# Tuning a minibinder against restriction endonuclease subunit R

The target was restriction endonuclease subunit R from Saprospirales.

Target sequence: MIELDLTVWEKQLRLKREAGVSYLLDPIRNKWLVLQPEEIVRQLMVQYLLQEKHYNKNRIRIEQGLLVNGLSKRCDILIYNKAVQPFLMVECKSPKVPITQATFEQIANYNLPLQVKYLVVTNGPATFCCEMDYETRSFNFLSSIPEYQNF

Starting binder: MSIKEILKEIRDIVQEEFDELRSRVMSESGGNPFFSGGSEEEYELLHILLVIIFDLDDLIDEIEKNQ

Here is the predicted structure of the unmutated complex.
């Protein structure tokens, strides 16, 4: 379990307002998105990964399908390693959606077939991270999200 | 047209091909993330296209650093 409050990265978000509608910049897809709670959580995670964990922007994909061994899943955030393999997947929830260890374990078990090395689930205030172990069909909780340079 | 702009155009074309092939493979799977709908060759091509996209992105960034 990670004690991580993503809201400390709010000042890194780029916002604008046009014709009464608020927008949030997605620097990965290079487009302005209508401001919504889950999108805020997604973009806070992006800023954390870029600024604190030094992830390579060019290896991050948002709302893209993951293809592993003929299986596909649309992922909120997907990071590829230097060998272009699915490495870390993030599922973002609205801040109003509670995340418990039990619900995280269900998400982790559901995603075992995708063979991503790391799984992160966050609603903003609460974040869980695990390393997936496909040989034993289990996972180990981590105390931090790994830095990109360790990949 | 500059070399950077040409590379971006190529990158966008490869991205479109990747997205189209991925959509076809996912449609053949019925949208189920745990069903294989595509051939082994199609999945190999998807990976190759993704490698090309990543290499182009890295090259474009390198050119931007040197301008």
């Amino acid at each position: 379990m990670i004690e991580l409050d993503l809201t400390v990265w709010e000042k890194q978000l780029r916002l604008k307002r046009e014709a009464g509608v608020s927008y949030l910049l997605d620097p990965i897809r290079n487009k302005w998105l209508v401001l919504q709670p889950e999108e805020i959580v997604r973009q806070l995670m992006v800023q954390y990964l870029l600024q604190e964990k030094h992830y390579n922007k060019n290896r991050i994909r948002i709302e893209q399908g993951l293809l592993v061994n003929g299986l596909s899943k649309r992922c909120d955030i997907l990071i590829y390693n230097k060998a272009v393999q699915p490495f870390l997947m993030v599922e973002c929830k609205s801040p109003k959606v509670p995340i418990t260890q039990a619900t995280f374990e269900q998400i982790a078990n559901y995603n075992l077939p995708l063979q991503v090395k790391y799984l992160v689930v966050t609603n903003g205030p609460a974040t869980f991270c695990c390393e997936m172990d496909y040989e034993t069909r289990s996972f180990n909780f981590l105390s931090s999200i790994p830095e990109y340079q360790n990949f | 047209m500059s070399i950077k702009e040409i590379l971006k155009e190529i990158r966008d074309i490869v991205q479109e091909e990747f997205d189209e092939l991925r959509s076809r493979v996912m449609s053949e799977s019925g949208g189920n993330p745990f069903f294989s709908g595509g051939s082994e060759e199609e999945y190999e091509l998807l990976h190759i296209l993704l490698v090309i996209i990543f290499d182009l992105d890295d090259l474009i960034d390198e050119i931007e650093k040197n301008q």

All structures and binding effects were computed rather than measured.

## Trial 1: F54Y

According to the model, F54Y likely diminished binding relative to the parent, the best design so far, which here was the starting binder. The mutation added a hydroxyl to an aromatic ring on binder helix 2. Neither version could be placed reliably on the target, so contacts could not explain the loss.

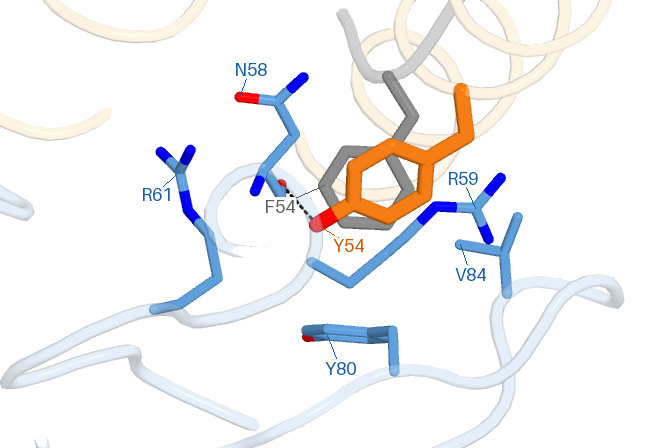
F54Y with target N58, R59, R61, Y80 and V84, showing the old side chain in gray, the new one in orange and target residues in blue. These views use one predicted model apiece and draw its polar contacts as dashes; the text goes by what most predictions agree on, which may be fewer bonds.

## Trial 2: F34P/F35A/F54Y/D57H

Computed against the parent, F34P/F35A/F54Y/D57H came out negative for binding. The binder's loop lost two aromatic rings, while helix 2 gained a hydroxyl and lost a negative charge. With no dependable pose before or after, the cause was unclear. The set was discarded.

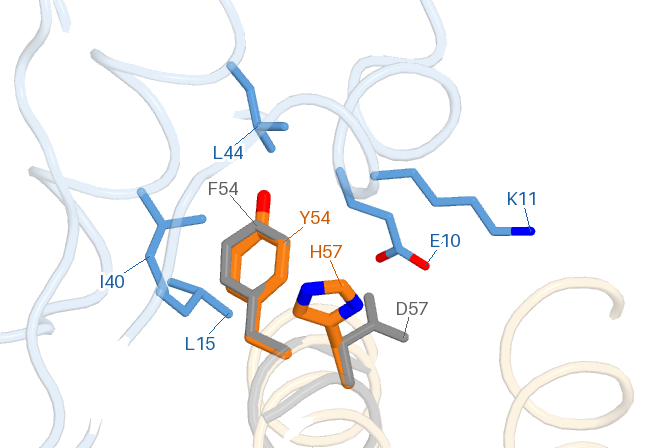
F54Y and D57H with target E10, K11, L15, I40 and L44, the parent overlaid on the new pose.

## Trial 3: N32S/D57Q/D58N/D61Q

N32S/D57Q/D58N/D61Q, compared with the parent, was predicted to reduce affinity. It shortened a loop side chain and replaced three aspartates on helix 2 with neutral amides. Losing negative charge may have hurt, but both poses were too uncertain to confirm that. The parent stood.

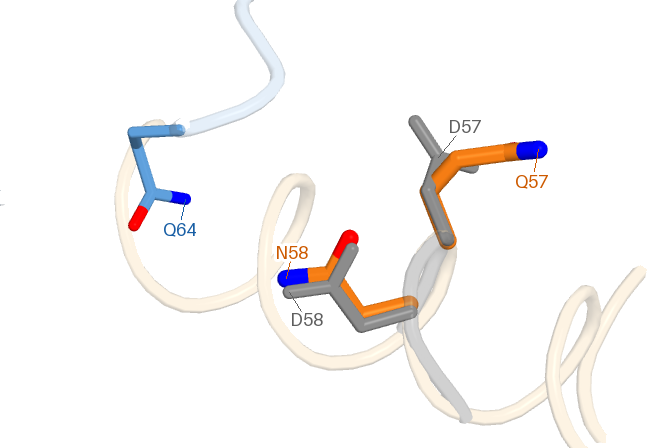
D57Q and D58N with target Q64, the parent overlaid on the new pose.

## Trial 4: R11A/S36T/L50Y/F54Y

Against the target, the R11A/S36T/L50Y/F54Y form was predicted to perform worse than the parent. Helix 1 lost a positive charge, the loop gained a methyl group, and helix 2 received two tyrosines about a turn apart. No trustworthy contacts were available to explain the result, and nothing was kept.

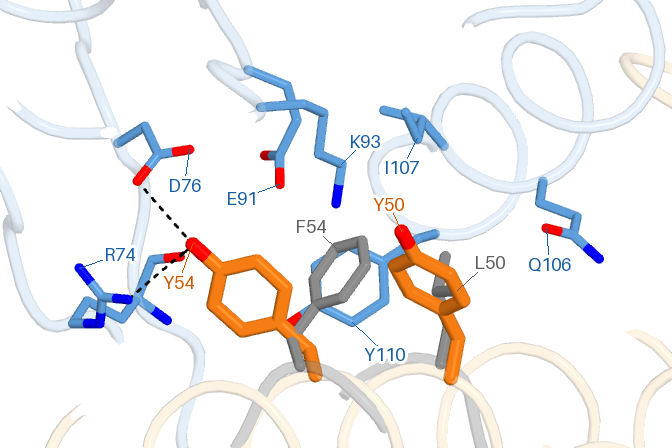
L50Y and F54Y with target R74, D76, E91, K93, Q106, I107 and Y110, the parent overlaid on the new pose.

## Trial 5: F34Q

Relative to the parent, F34Q made a roughly equivalent binder in the model. Exchanging a hydrophobic loop ring for a polar amide left the placement unresolved, so the tie said little about this position. The parent was retained.

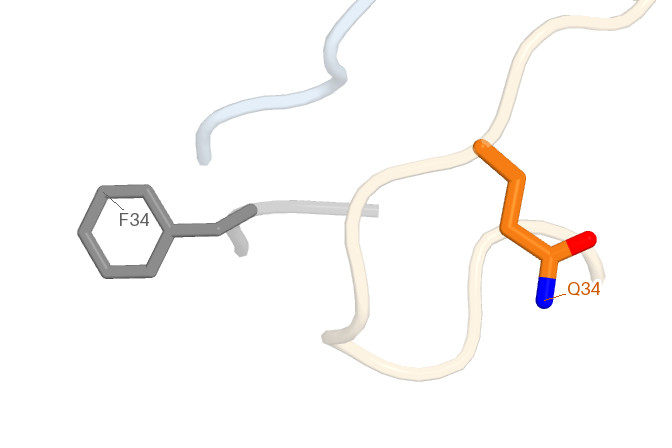
F34Q with the parent overlaid on the new pose and no target residue near enough to draw.

## Trial 6: L50M/F54L/D57L/D58Y

From what the model said, L50M/F54L/D57L/D58Y likely weakened binding. It reshaped two nonpolar side chains and removed two charges, making helix 2 more hydrophobic. That produced no well-defined complex, and no single mutation could be blamed. The set was dropped.

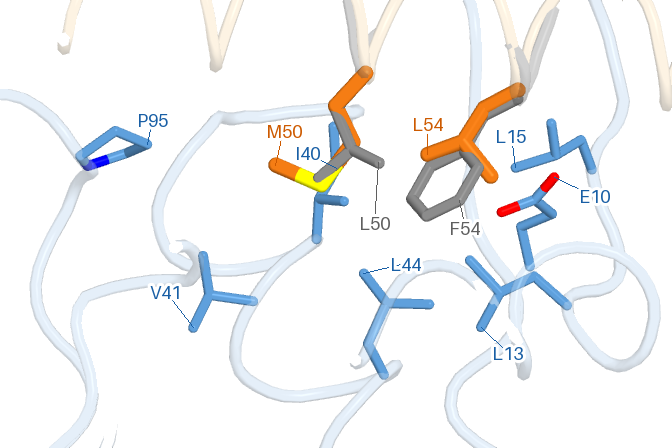
L50M and F54L with target E10, L13, L15, I40, V41, L44 and P95, the parent overlaid on the new pose.

## Trial 7: R11A

When R11A was computed against the parent, the outcome was about flat for binding. Trimming this long, positive side chain from helix 1 left the binding mode as uncertain as before. The starting binder remained the parent.

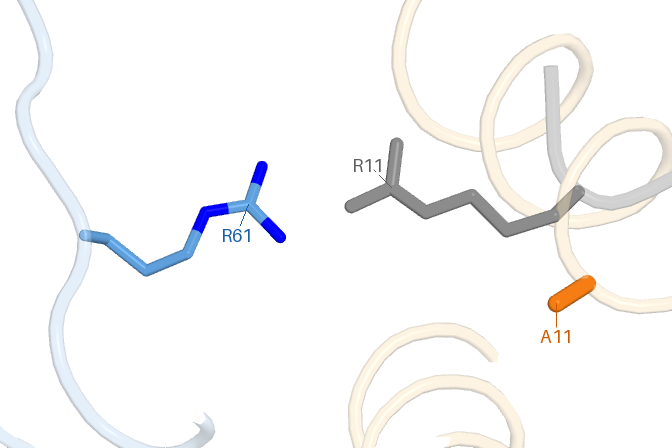
R11A with target R61.

## Trial 8: D58Q

Compared with the parent, D58Q was predicted to lower affinity. Glutamine is neutral and one methylene longer than aspartate, so either charge or length may have mattered at this helix 2 position. Neither pose was reliable enough to tell, and the aspartate stayed.

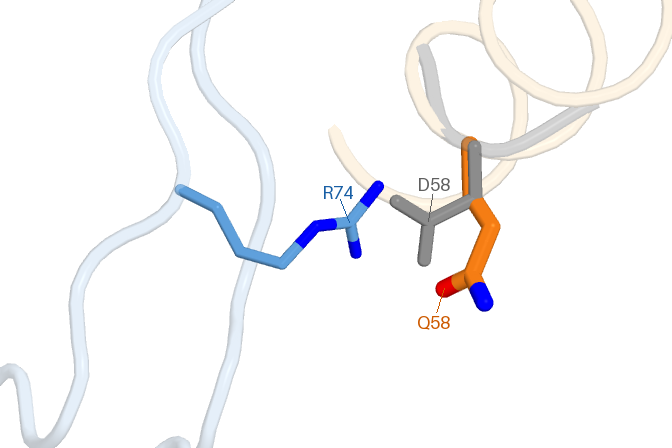
D58Q with target R74, the parent overlaid on the new pose.

## Trial 9: F54M

The F54M form was predicted to perform far better against the target than the parent. The previously unsettled binder now took a well-defined position, with M54 on helix 2 nestled against target R59, R61, Y80 and V84.

Arginine has a hydrocarbon stem behind its charged tip, so arginines beside a tyrosine and a valine can offer considerable nonpolar surface. Slender, flexible methionine plausibly followed that surface better than a rigid ring could. This variant became the parent.

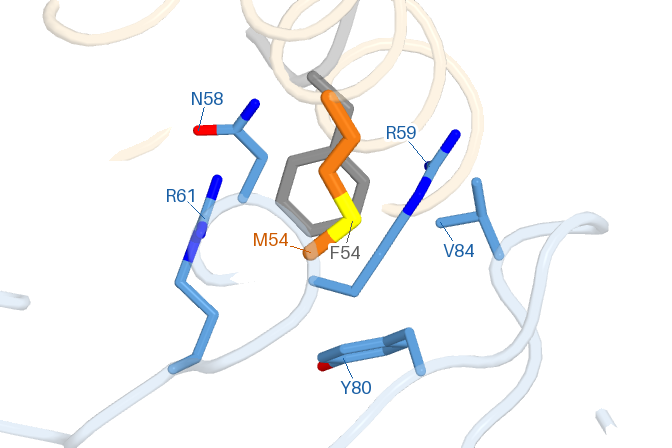
F54M with target N58, R59, R61, Y80 and V84.

## Trial 10: N32S/P33S/M54F/I63L

Relative to the parent, N32S/P33S/M54F/I63L made a far poorer predicted binder, and the defined pose disappeared. In the parent, binder N32 only grazed target L114, while binder P33 and I63 had no lasting partners. Removing the well-packed M54 was therefore the likeliest cause, though this trial did not isolate it. The set was rejected.

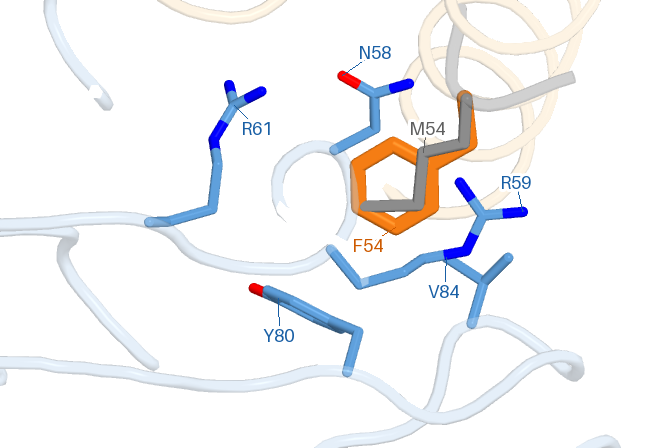
M54F with target N58, R59, R61, Y80 and V84.

## Trial 11: M54D

By the model's account, M54D likely diminished binding greatly relative to the parent. Methionine's packing against target R59, R61, Y80 and V84 gave way to an undetermined pose. An acid might seem a natural partner for two arginines, but this site apparently needed nonpolar reach that short, charged aspartate could not supply. Methionine stayed.

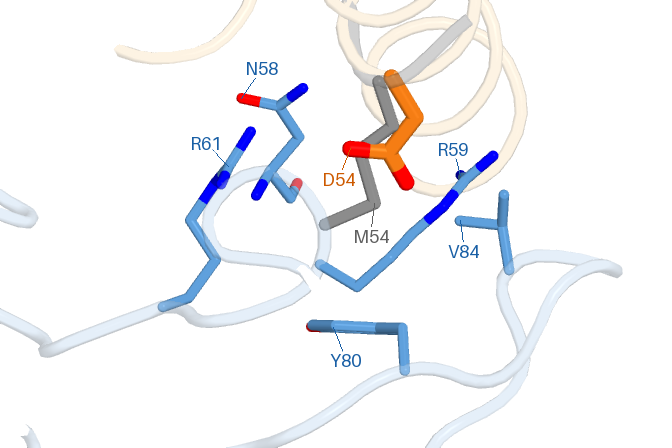
M54D with target N58, R59, R61, Y80 and V84, the variant overlaid on the parent's pose.

## Trial 12: P33R/V51L/M54Y/D57K

The computed outcome of P33R/V51L/M54Y/D57K versus the parent was strongly negative for binding. Binder P33 had lacked a steady partner, but the other three positions were engaged: V51 with target V84, M54 with the patch around target Y80, and D57 with target N58, through packing and a backbone hydrogen bond.

The variant had no reliable placement. A ring at position 54 and added positive charge near target arginines were both plausible causes. The parent was kept.

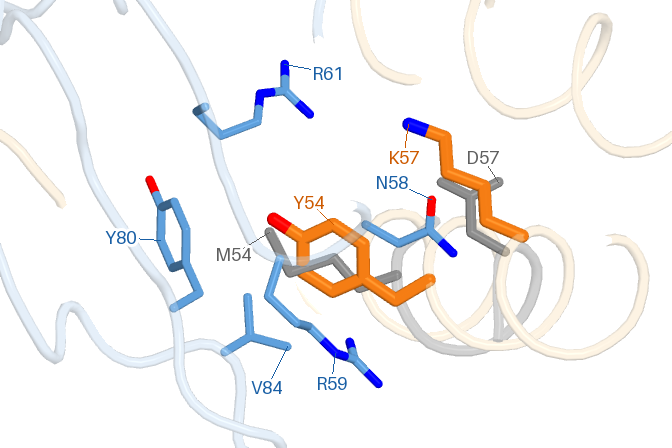
M54Y and D57K with target N58, R59, R61, Y80 and V84.

## Trial 13: F18Y/F34P/F35Q/M54F

F18Y/F34P/F35Q/M54F was predicted to reduce affinity compared with the parent. The binder shifted, and its previously unengaged position 18 hydrogen-bonded to target Q64. Loop position 34 moved from target Y80, P86 and L114 to L71 and S72, while position 35 let go of target P113 and L114. Binder M26 and Y43 gained packing against target G65 and L67, respectively.

Binder F54 kept methionine's neighbors, but binder D55, D57 and D58 lost their polar links to target R59, N58 and N56, respectively. Those losses may have outweighed the gains. The parent stood.

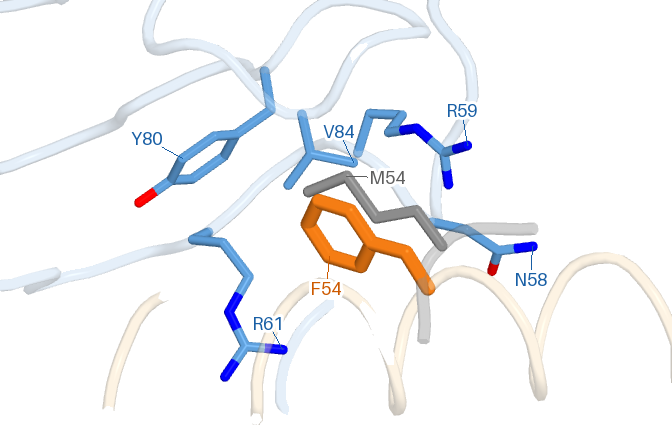
M54F with target N58, R59, R61, Y80 and V84.

## Trial 14: R22D

Against the target, the R22D form performed better than the parent in the model. Reversing this charge on helix 1 exchanged a salt bridge to target E63 for one to target R74. The pose moved, bringing binder F18, M26 and Y43 against target R61, R74 and G65, respectively. Binder R11 escaped the like charge of target R61, though binder L50 lost touch with target V84.

The benefit could have come from the new salt bridge, the repositioning or both. R22D joined F54M in the parent.

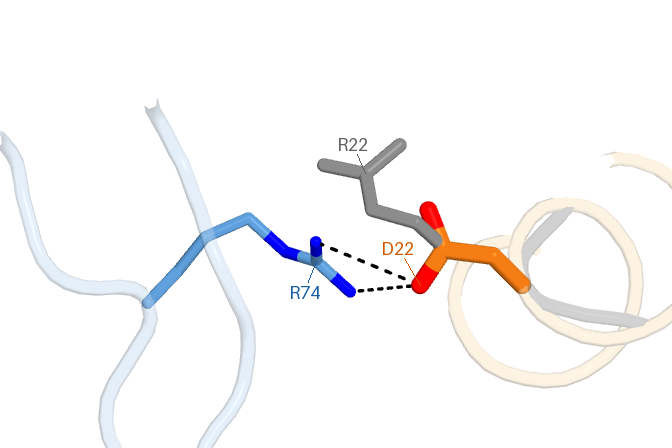
R22D with target R74, the previous parent overlaid on the new pose.

## Trial 15: F18H/M26F/S27G/S29P

Relative to the parent, F18H/M26F/S27G/S29P made a better predicted binder. At the end of helix 1, binder F26 lay across target G65, L66, L67 and R74, where methionine had met only R74. Two previously unengaged loop positions joined in: G27 hydrogen-bonded through its backbone to target R74, and P29 rested against target E63 and R74. The broad ring probably covered more surface, while glycine and proline may have favored a suitable turn.

There were costs. Binder position 18 left target R61 and merely brushed Q64. Binder Y43 lost target G65, binder D58 lost its hydrogen bond to target N56, and binder R11 again approached target R61. All four mutations were carried forward, their individual contributions unknown.

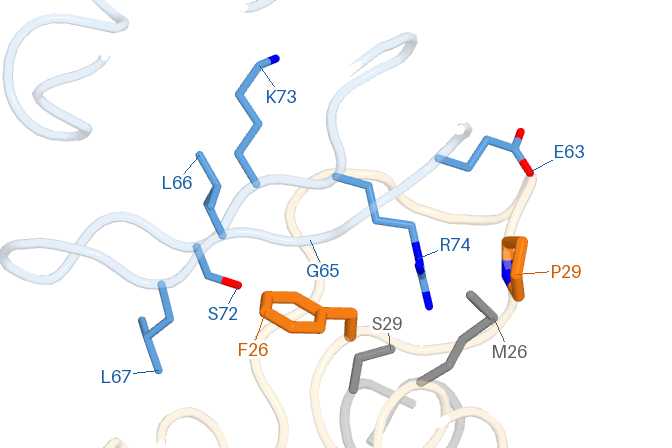
M26F and S29P with target E63, G65, L66, L67, S72, K73 and R74.

## Trial 16: M54F

From what the model said, M54F likely diminished binding relative to the parent. The ring touched target R59, R61, Y80 and V84, just as methionine had. Elsewhere, binder Q15 gained a hydrogen bond to target R61, and binder H18 and D22 to target Q64. However, binder F26 lost target R74, binder Y43 lost target L66, and binder H47 lost its hydrogen bond to the backbone of target V84.

Phenylalanine apparently fitted only at the expense of contacts farther away, so methionine was retained.

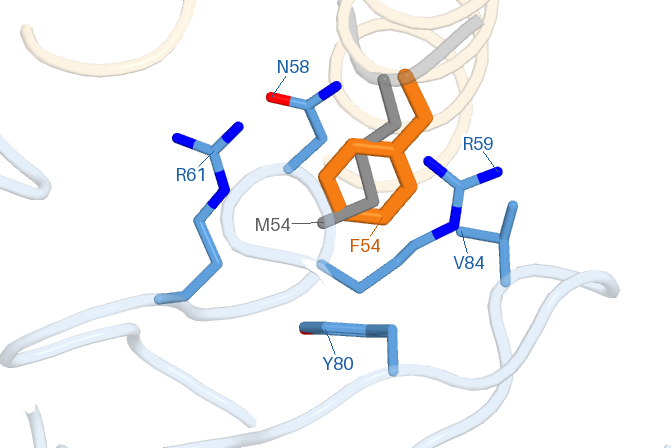
M54F with target N58, R59, R61, Y80 and V84.

## Trial 17: E20K

E20K, compared with the parent, was predicted to roughly preserve affinity. Neither side chain at this helix 1 position made sustained contact with the target, which probably explained why a charge reversal was tolerated. It was not adopted.

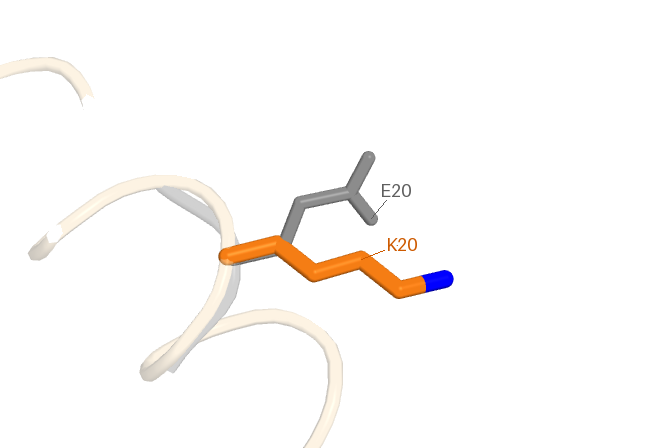
E20K, with no target residue near enough to draw.

## Trial 18: S23A

The S23A form was predicted to perform on a par with the parent. Serine and alanine on helix 1 both just skimmed target R74, suggesting that the hydroxyl was dispensable. Hydrogen bonds appeared from binder Q15 and H18 to target R61 and Q64, respectively, without evident benefit. The parent was unchanged.

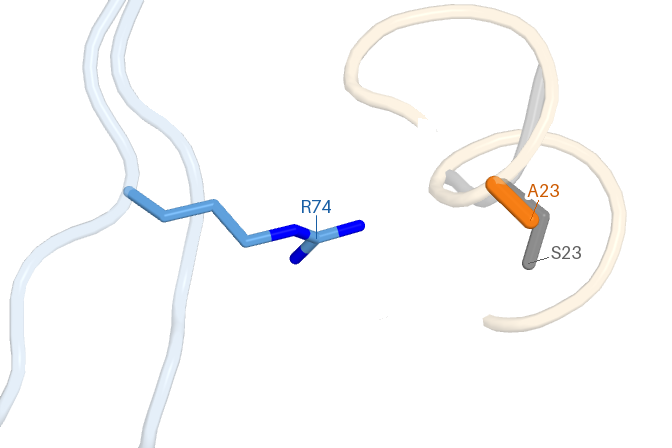
S23A with target R74.

## The overall best design

The best design carried F18H/R22D/M26F/S27G/S29P/F54M. It had a confidently modelled interface and was predicted to bind far better than the starting binder.

Final sequence: MSIKEILKEIRDIVQEEHDELDSRVFGEPGGNPFFSGGSEEEYELLHILLVIIMDLDDLIDEIEKNQ

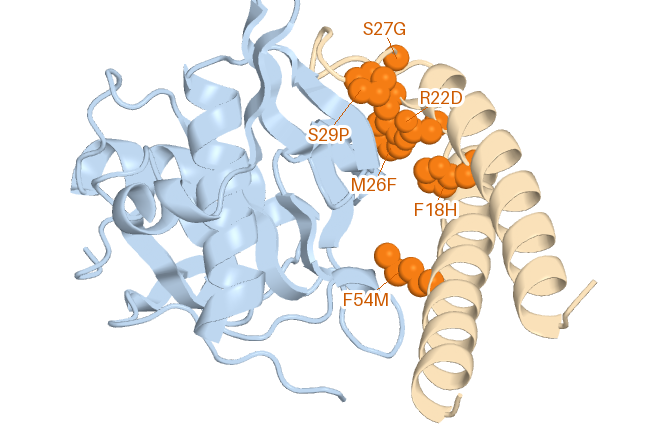
The whole final complex, with the target pale blue, the binder pale orange and side chains that differ from the start as orange spheres.

## What this target wants from a binder

The predictions most clearly favored methionine, flexible and nonpolar, at binder position 54, against target R59, R61, Y80 and V84. Binder H47, L50 and V51 extended that packing around target V84. Farther along helix 2, binder D55 and D58 formed salt bridges with target R59, while binder D57, D58 and D61 met target N58.

Around target R74, the predictions favored an acid at binder position 22 and, as a group introduced with H18, an aromatic ring at 26, glycine at 27 and proline at 29. Binder F26 and Y43 covered target L66 and L67. In the loop, binder F34 leaned on target Y110, and the backbones of binder P33 and F35 hydrogen-bonded to target R74 and S72, respectively.

The predictions argued against aromatic rings or aspartate at binder position 54, and against replacing the helix 2 acids, although only D58 was tested alone. Changes at binder positions 20 and 23, which had little or no contact with the target, brought no expected gain.